The target was UB32_18250, a UPF0738 protein from Bacillaceae; the sequence used here may represent just one domain of it. Its binding site spanned several strands bearing hydrophobic and aromatic side chains, the polar and acidic loops around them, and a neighbouring helical region.

Target sequence: MSKKIIVTEAKVEKEELLLLTDMETQIASLRATGQMLVDSDQLSFIYIVEKEDEYQYITIPEVVWSSIQQGLQYGSEIVLANPSGKLKLDKFRVELEYLIENITGNSNYGEEMVAKVEQLFAAPSA

The starting design, a 64-residue minibinder with three helices: QSKFERGKERLVASVKIMLKDGKFTDEDFDLLLQQVRYIAKNEKQYEELMKMLMKMIMEYLEKQ

Modelled complex:
Amino acid sequence: MSKKIIVTEAKVEKEELLLLTDMETQIASLRATGQMLVDSDQLSFIYIVEKEDEYQYITIPEVVWSSIQQGLQYGSEIVLANPSGKLKLDKFRVELEYLIENITGNSNYGEEMVAKVEQLFAAPSA
Amino acid sequence: QSKFERGKERLVASVKIMLKDGKFTDEDFDLLLQQVRYIAKNEKQYEELMKMLMKMIMEYLEKQ
């Protein structure tokens, strides 16, 4: 069974970094777990959420990483959103920063994943 | 705390969620195997993580 909630866009509104999905998931039925994983085969980060007695994967593909990196500079809260509502993604910043640190320079994640992460996230601030 | 020990702890946290919240699928197992490959730097670490994962799954199955 597919358990993916695919993020299609990221943008900052009113000091929130919104991770937007076109899927009609009822956001209010989800609970943030604070746990993230990596799917290098799909060039994606995964944030685990729970829905009742099941879990689902907020899937954050490479195409939105540049928008996320920029938004992290200005948004103080990271939320999953669609027309039904918003969900605060607890620990998202801390977990993502940990994963970026682990991926940088680490061929265990695969050359393409490492290259994309280093290109889109690990730029030093100037 | 070493990067390996922190990676192991994070994997344990994720596995606990998956085993608690429903049926464990082949796709879920494949995703966890990816995490094991990211964390383990050598065969000893790989074996340690696989033994741990197997133990957690067996303990879950015994409680069903």
């Amino acid at each position: 069974m597919s358990k993916k909630i695919i993020v299609t866009e990221a943008k900052v509104e009113k000091e929130e970094l919104l991770l937007l999905t076109d899927m009609e998931t009822q956001i209010a039925s989800l609970r943030a777990t604070g746990q993230m994983l990596v799917d290098s085969d799909q060039l994606s980060f995964i944030y685990i959420v729970e829905k009742e007695d099941e879990y689902q994967y907020i899937t954050i593909p490479e195409v939105v990483w540049s928008s996320i990196q920029q938004g992290l500079q200005y948004g103080s809260e990271i939320v999953l959103a669609n027309p039904s509502g918003k969900l605060k993604l607890d620990k998202f910043r801390v977990e993502l920063e940990y994963l970026i640190e682990n991926i940088t320079g680490n061929s265990n994640y695969g050359e393409e994943m490492v290259a994309k992460v280093e290109q889109l996230f690990a730029a030093p601030s100037a | 705390q070493s990067k390996f020990e922190r990676g192991k702890e994070r994997l344990v946290a994720s596995v606990k969620i998956m085993l608690k919240d429903g049926k464990f699928t082949d796709e879920d197992f494949d995703l966890l195997l990816q995490q094991v490959r990211y964390i383990a730097k050598n065969e000893k670490q790989y074996e340690e993580l696989m033994k741990m994962l197997m133990k957690m799954i067996m303990e879950y199955l015994e409680k069903q």

All structures and shifts in binding described here came from computation, not experiment. At the outset, the binder's first helix ran from target Y98 past target Q35 to target Y55. Its second helix reached from target K3 and Y57 across L37 to S40 and Y109. A script chose the changes, and each variant was built on and compared with the best design so far, called the reference.

The first variant combined D28→F and Y38→W, both in helix 2, and was far inferior by the score. Binder D28 had formed a salt bridge with target K3 and hydrogen bonds with target Y55 and Y57. Binder Y38 had rested against target V38 and Y109 while hydrogen bonding to S40. The variant could not be placed reliably on the target, so what the new rings did was unknown.

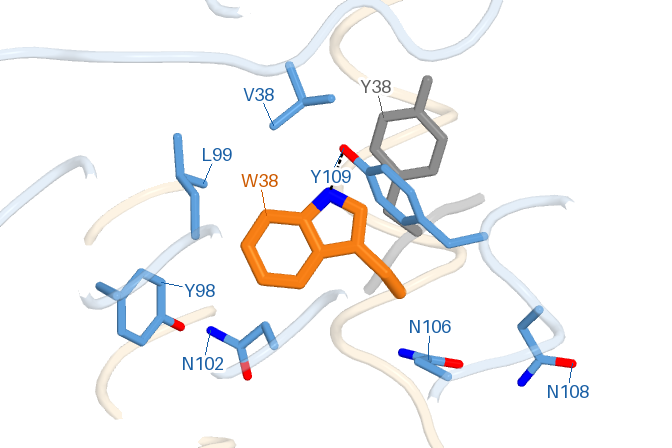
Y38→W near target V38, N108 and Y109, with the old side chain in gray, the new one in orange and target residues in blue. These views use one predicted model apiece and draw its polar contacts as dashes; the text goes by what most predictions agree on, which may be fewer bonds.

R10→I, I17→K, Q35→Y and Y38→L together also gave a far inferior design. In helix 1, I10 kept contact with target Y98 but lost arginine's salt bridge to E95, while K17 gained a hydrogen bond to target Q35. In helix 2, Y35 and L38 still packed against the target but gave up hydrogen bonds to its V38 and S40. Losing several polar links may have outweighed the gains.

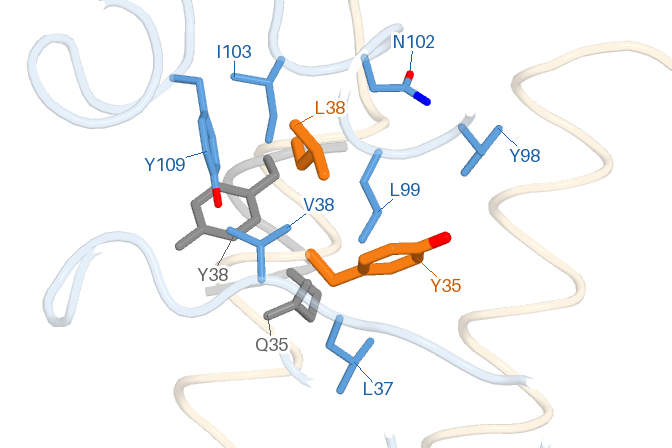
Y38→L and Q35→Y beside target L37, V38, N102 and Y109.

With S14→A and Q34→M, the variant was superior by the score. Binder position 14, in helix 1, only grazed target Q35, L37 and I48 with either side chain. In helix 2, M34 exchanged a hydrogen bond to the backbone of target S40 for packing against target D39 and D41. Flexible methionine may have fitted that surface better, and alanine generally favors a helix more than serine does. Both changes entered the reference, their separate effects unknown.

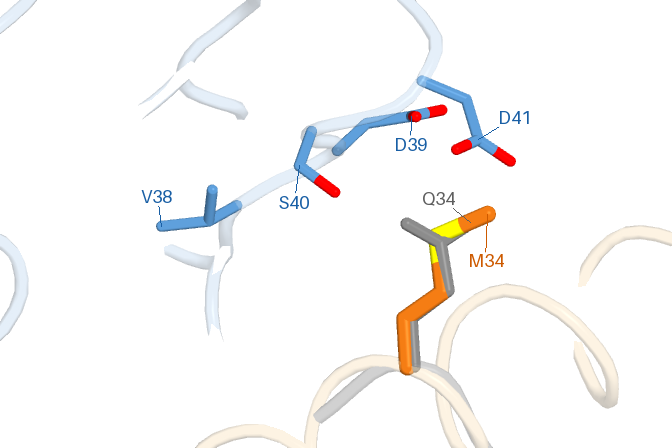
Q34→M alongside target V38, D39, S40 and D41.

K3→D and A40→T left the score about level, and neither was kept. Binder K3, early in helix 1, had only brushed target Y98 and N102, and aspartate found no lasting partner. Binder loop position 40 bonded to target N108 through its backbone, which threonine could do as well as alanine.

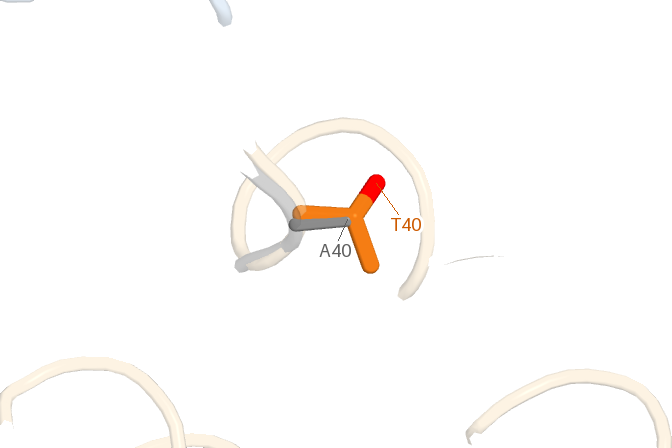
A40→T on the binder, with no target residue near enough to be shown.

The pairing of A14→M and I17→E in helix 1 proved far inferior. Methionine reached target Q35, L37 and I48, but glutamate lost isoleucine's packing against target T33 and Q35, and position 17 instead made a backbone hydrogen bond to target Y55. Binder K20 also lost its salt bridge to target E50. Extra bulk at 14, or a charge replacing a hydrophobic contact at 17, may have shifted the helix.

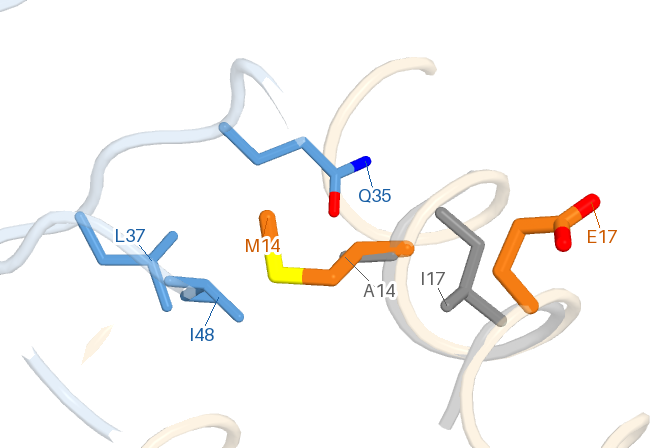
I17→E and A14→M near target Q35, L37 and I48, with the old binder overlaid on the new pose.

A variant carrying D21→L and Y38→R was inferior to the reference. At the end of helix 1, leucine preserved the contacts with target D53, E54 and Y55 and added E50. Binder R38 still lay against target V38 and Y109 but lost the hydrogen bonds to V38, S40 and N108. That loss seemed the likelier cost, although neither change was tested alone.

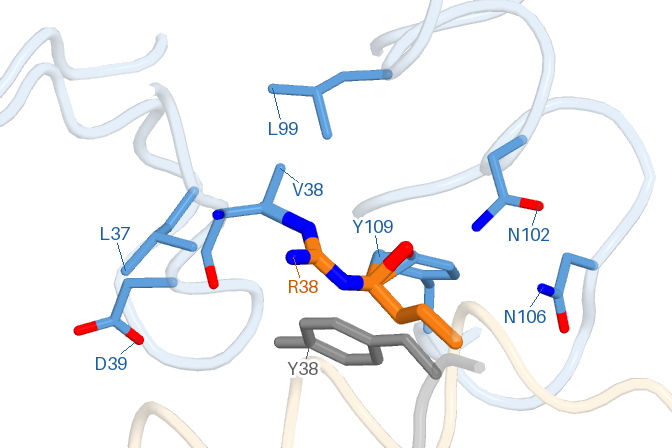
Y38→R among target V38, D39, N102 and Y109.

D21→L appeared again with D28→R and M34→I, and the result was inferior by a wide margin. Binder R28 stayed against target Y55 but lost the bonds to K3, Y55 and Y57, placing a positive charge where a negative one had paired with lysine. Binder I34, branched close to its backbone, lost methionine's packing against target D39 and D41. Either loss could have contributed.

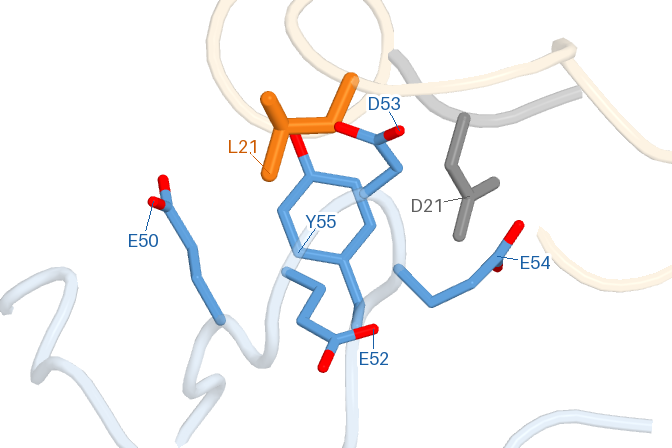
D21→L next to target E50, D53, E54 and Y55.

Next came A14→S, F24→Y and Q35→M, which were far inferior by the score. Binder A14 and the loop residue F24 had touched the target only lightly, whereas binder Q35 had packed against target L37 and hydrogen bonded to the backbone of V38. Methionine lacks glutamine's amide, but no dependable pose emerged to show whether that was the cause.

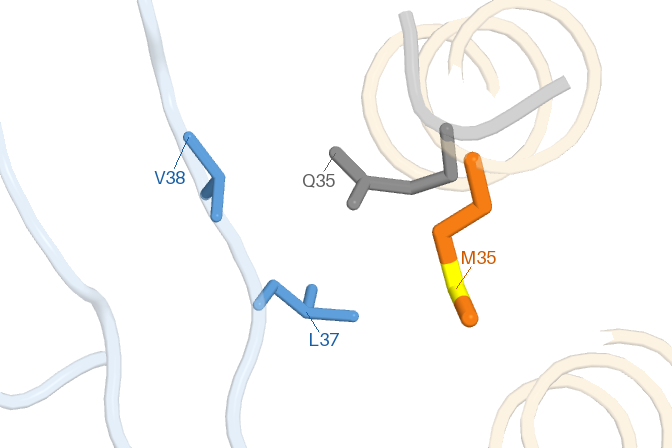
Q35→M on the binder, beside target L37 and V38.

The combination of K20→R and L31→I came out inferior. In helix 1, R20 kept the salt bridge to target E50 but sat near the like charge of target R31. In helix 2, I31 stayed on target Y57 while trading contact with L37 for I46, and binder Y38 lost its bond to the backbone of target V38. Even with charge and hydrophobicity conserved, side-chain shape appeared to matter.

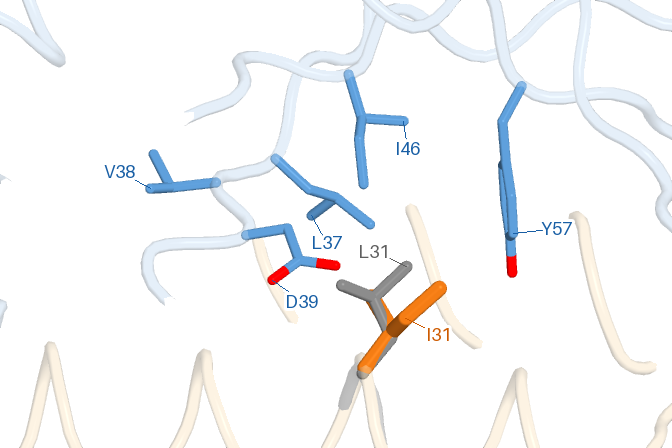
L31→I among target L37, I46 and Y57.

M18→I, Y38→H and I57→V produced a superior variant. In helix 1, I18 retained the packing against target Y55 and Y57. Binder H38 lost tyrosine's bonds to the target backbone, yet its smaller polar ring still met target V38 and Y109 and hydrogen bonded to S40. Position 57, in helix 3, had no stable target contact before or after. Elsewhere, binder A14 settled against target L37 and binder M34 against target S40, suggesting a closer fit. All three changes were carried forward.

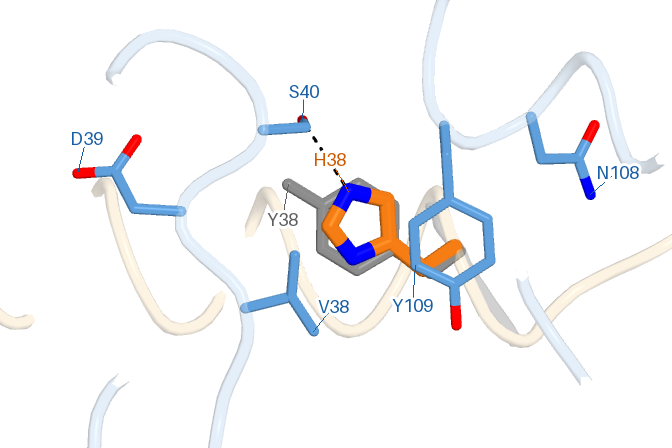
Y38→H with target V38, S40, N108 and Y109.

Against this new reference, I18→A, K23→V, D28→L and R37→L were far inferior. Binder A18 lost the packing against target Y55 and Y57, and L28 could neither hydrogen bond to them nor pair with target K3. In the binder's first loop, V23 lost all the contacts of K23, including a salt bridge to target E54. Position 37, in helix 2, remained peripheral. The losses clustered around the two target tyrosines, which probably explained the drop.

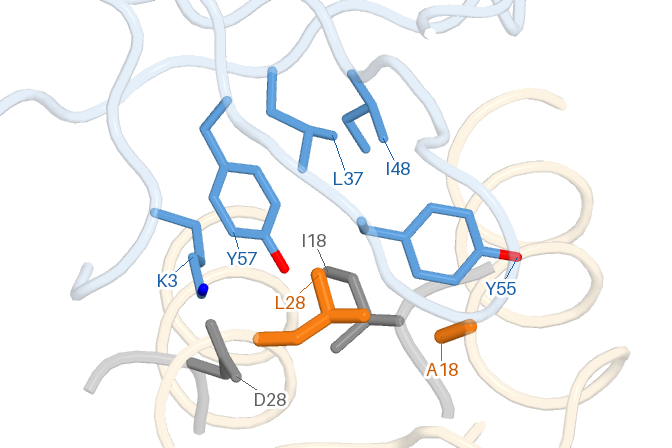
D28→L and I18→A near target K3, Y55 and Y57.

The score also rated A13→T, F24→Y, D28→M and R37→S far inferior. Binder positions 13, 24 and 37 had little contact with the target in either form. Binder M28 leaned on target Y57 without any of aspartate's polar bonds, and binder I18 lost its packing against both Y55 and Y57. Hydrophobic contact at 28 seemed a poor substitute for those bonds.

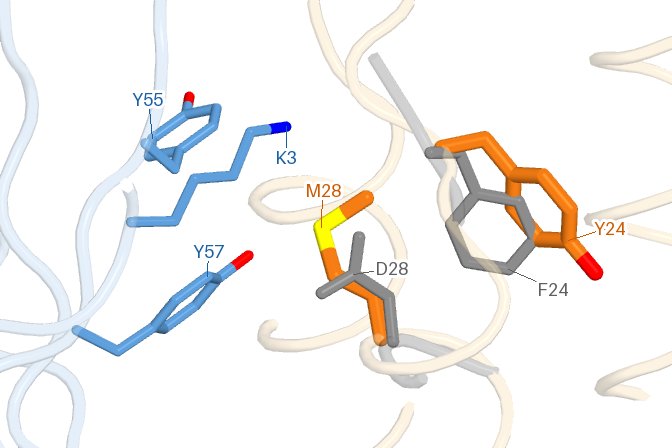
D28→M and F24→Y beside target K3, Y55 and Y57.

A variant with A13→G, A14→L, I18→E and E27→D was likewise far inferior. Binder L14 still met target L37, while positions 13 and 27 made little or no contact. Binder E18 hydrogen bonded to target Y57 but no longer packed against it or Y55, and binder D28 lost its hold on Y55. A charge beside those rings may have been costly, and glycine may have loosened helix 1.

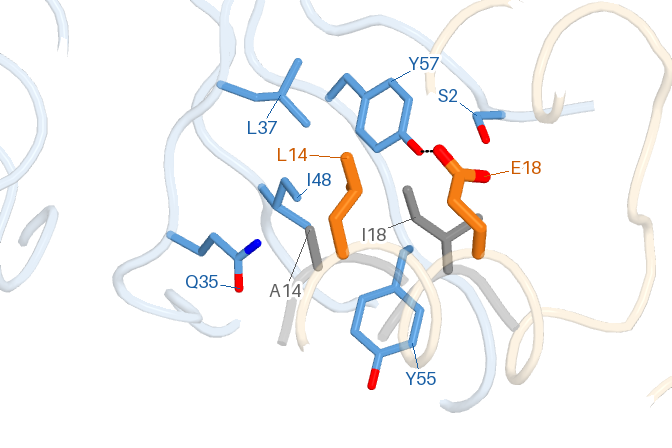
I18→E and A14→L near target L37, I48, Y55 and Y57.

Changing T25→Y together with D28→M gave another far inferior result. Binder loop position 25 only skimmed the target with either residue. Binder M28 again touched target Y57 but lost the salt bridge to K3 and the hydrogen bonds to the tyrosines. With little else altered at the interface, this pointed more directly to the value of aspartate, though a cost from Y25 could not be excluded.

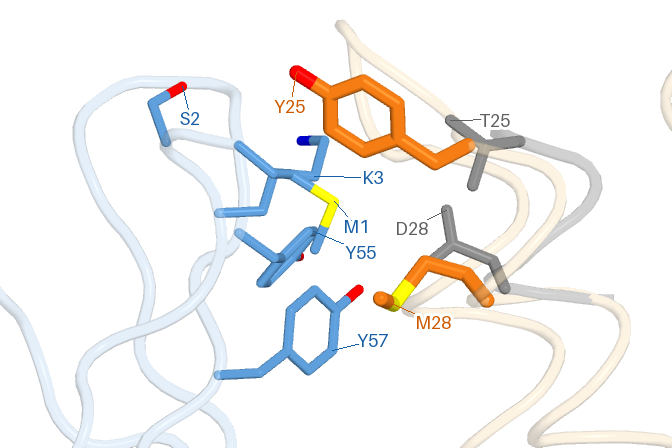
D28→M and T25→Y with target M1, K3, Y55 and Y57.

R6→E, D21→G, K41→D and K44→D were together superior by the score and joined the reference. In helix 1, E6 and G21 made lighter contact than their predecessors with target Y98 and with D53 and E54, respectively. In the binder's second loop, D41 gained a hydrogen bond to target N108, while position 44 in helix 3 stayed off the interface. Binder G7 gained a backbone bond to target Y98 and binder I18 reached target I48, but binder K23 lost its salt bridge. These mixed contacts did not single out a cause.

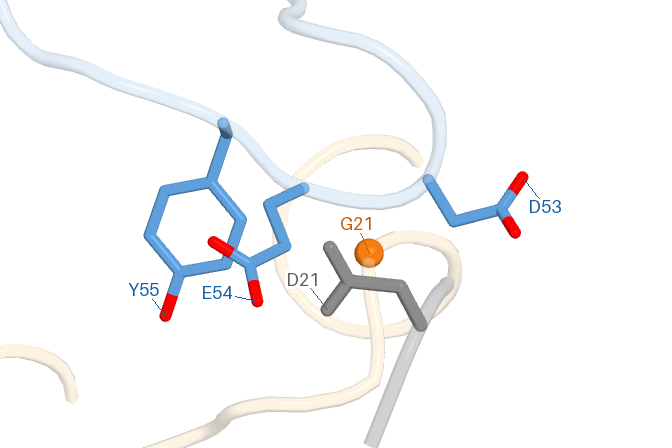
D21→G beside target D53, E54 and Y55.

E6→F, R10→S, I17→S and D28→F made the design far inferior. Binder F6 and F28 lay against target Y98 and Y57, respectively, but the polar bonds at 28 disappeared. Binder S10 lost the salt bridge to target E95, and S17 scarcely reached target T33 and Q35. The added aromatic packing apparently could not offset losses across both helices.

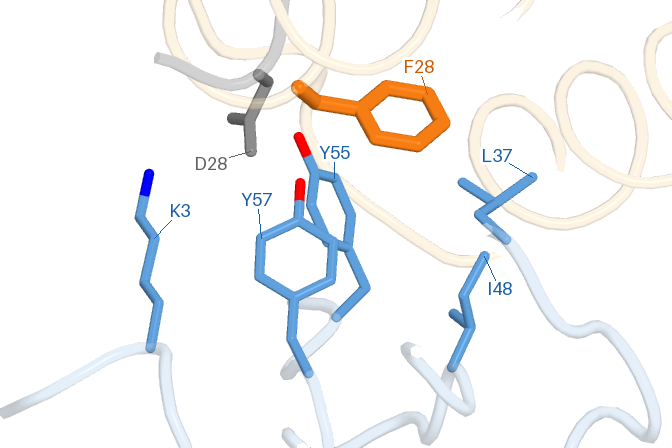
D28→F near target K3, Y55 and Y57.

The best design overall carried R6→E, S14→A, M18→I, D21→G, Q34→M, Y38→H, K41→D, K44→D and I57→V. It was far superior to the start by the score, and its interface was predicted with confidence.

Final sequence: QSKFEEGKERLVAAVKIILKGGKFTDEDFDLLLMQVRHIADNEDQYEELMKMLMKMVMEYLEKQ

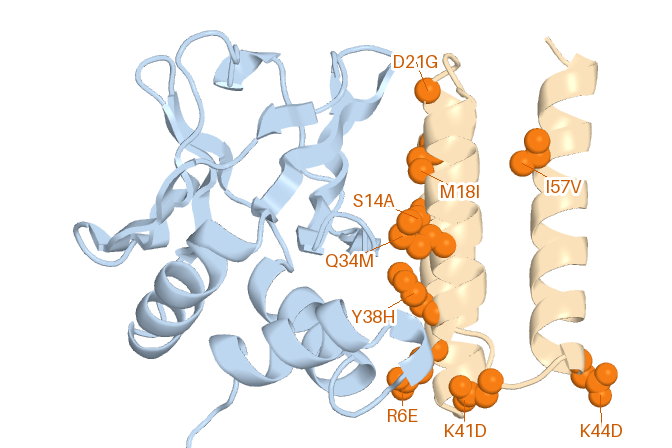
The final complex, with the target in pale blue, the binder in pale orange and side chains that differ from the start as orange spheres.

For this target, the predictions most consistently favored aspartate at binder position 28, linking target K3, Y55 and Y57. Along helix 1, they favored arginine at 10 to pair with target E95, a small alanine at 14 over target L37, and isoleucines at 17 and 18 against target Q35 and the two tyrosines. Along helix 2, they favored leucine at 31 on the target's strands, methionine at 34 beside target D39 to D41, and glutamine at 35 bonding to the backbone of target V38. Histidine at 38 combined packing with a hydrogen bond to target S40, and the following binder loop bonded to target N108.

The predictions disfavored variants with hydrophobic or positive residues at binder position 28, bulk at 14, charged or very small side chains at 17 and 18, or lost polar bonds at 10, 35 and 38. Because every variant combined changes, these preferences remained inferences. Together they favored modest hydrophobic side chains over the target's strands, with the polar anchors around them left intact.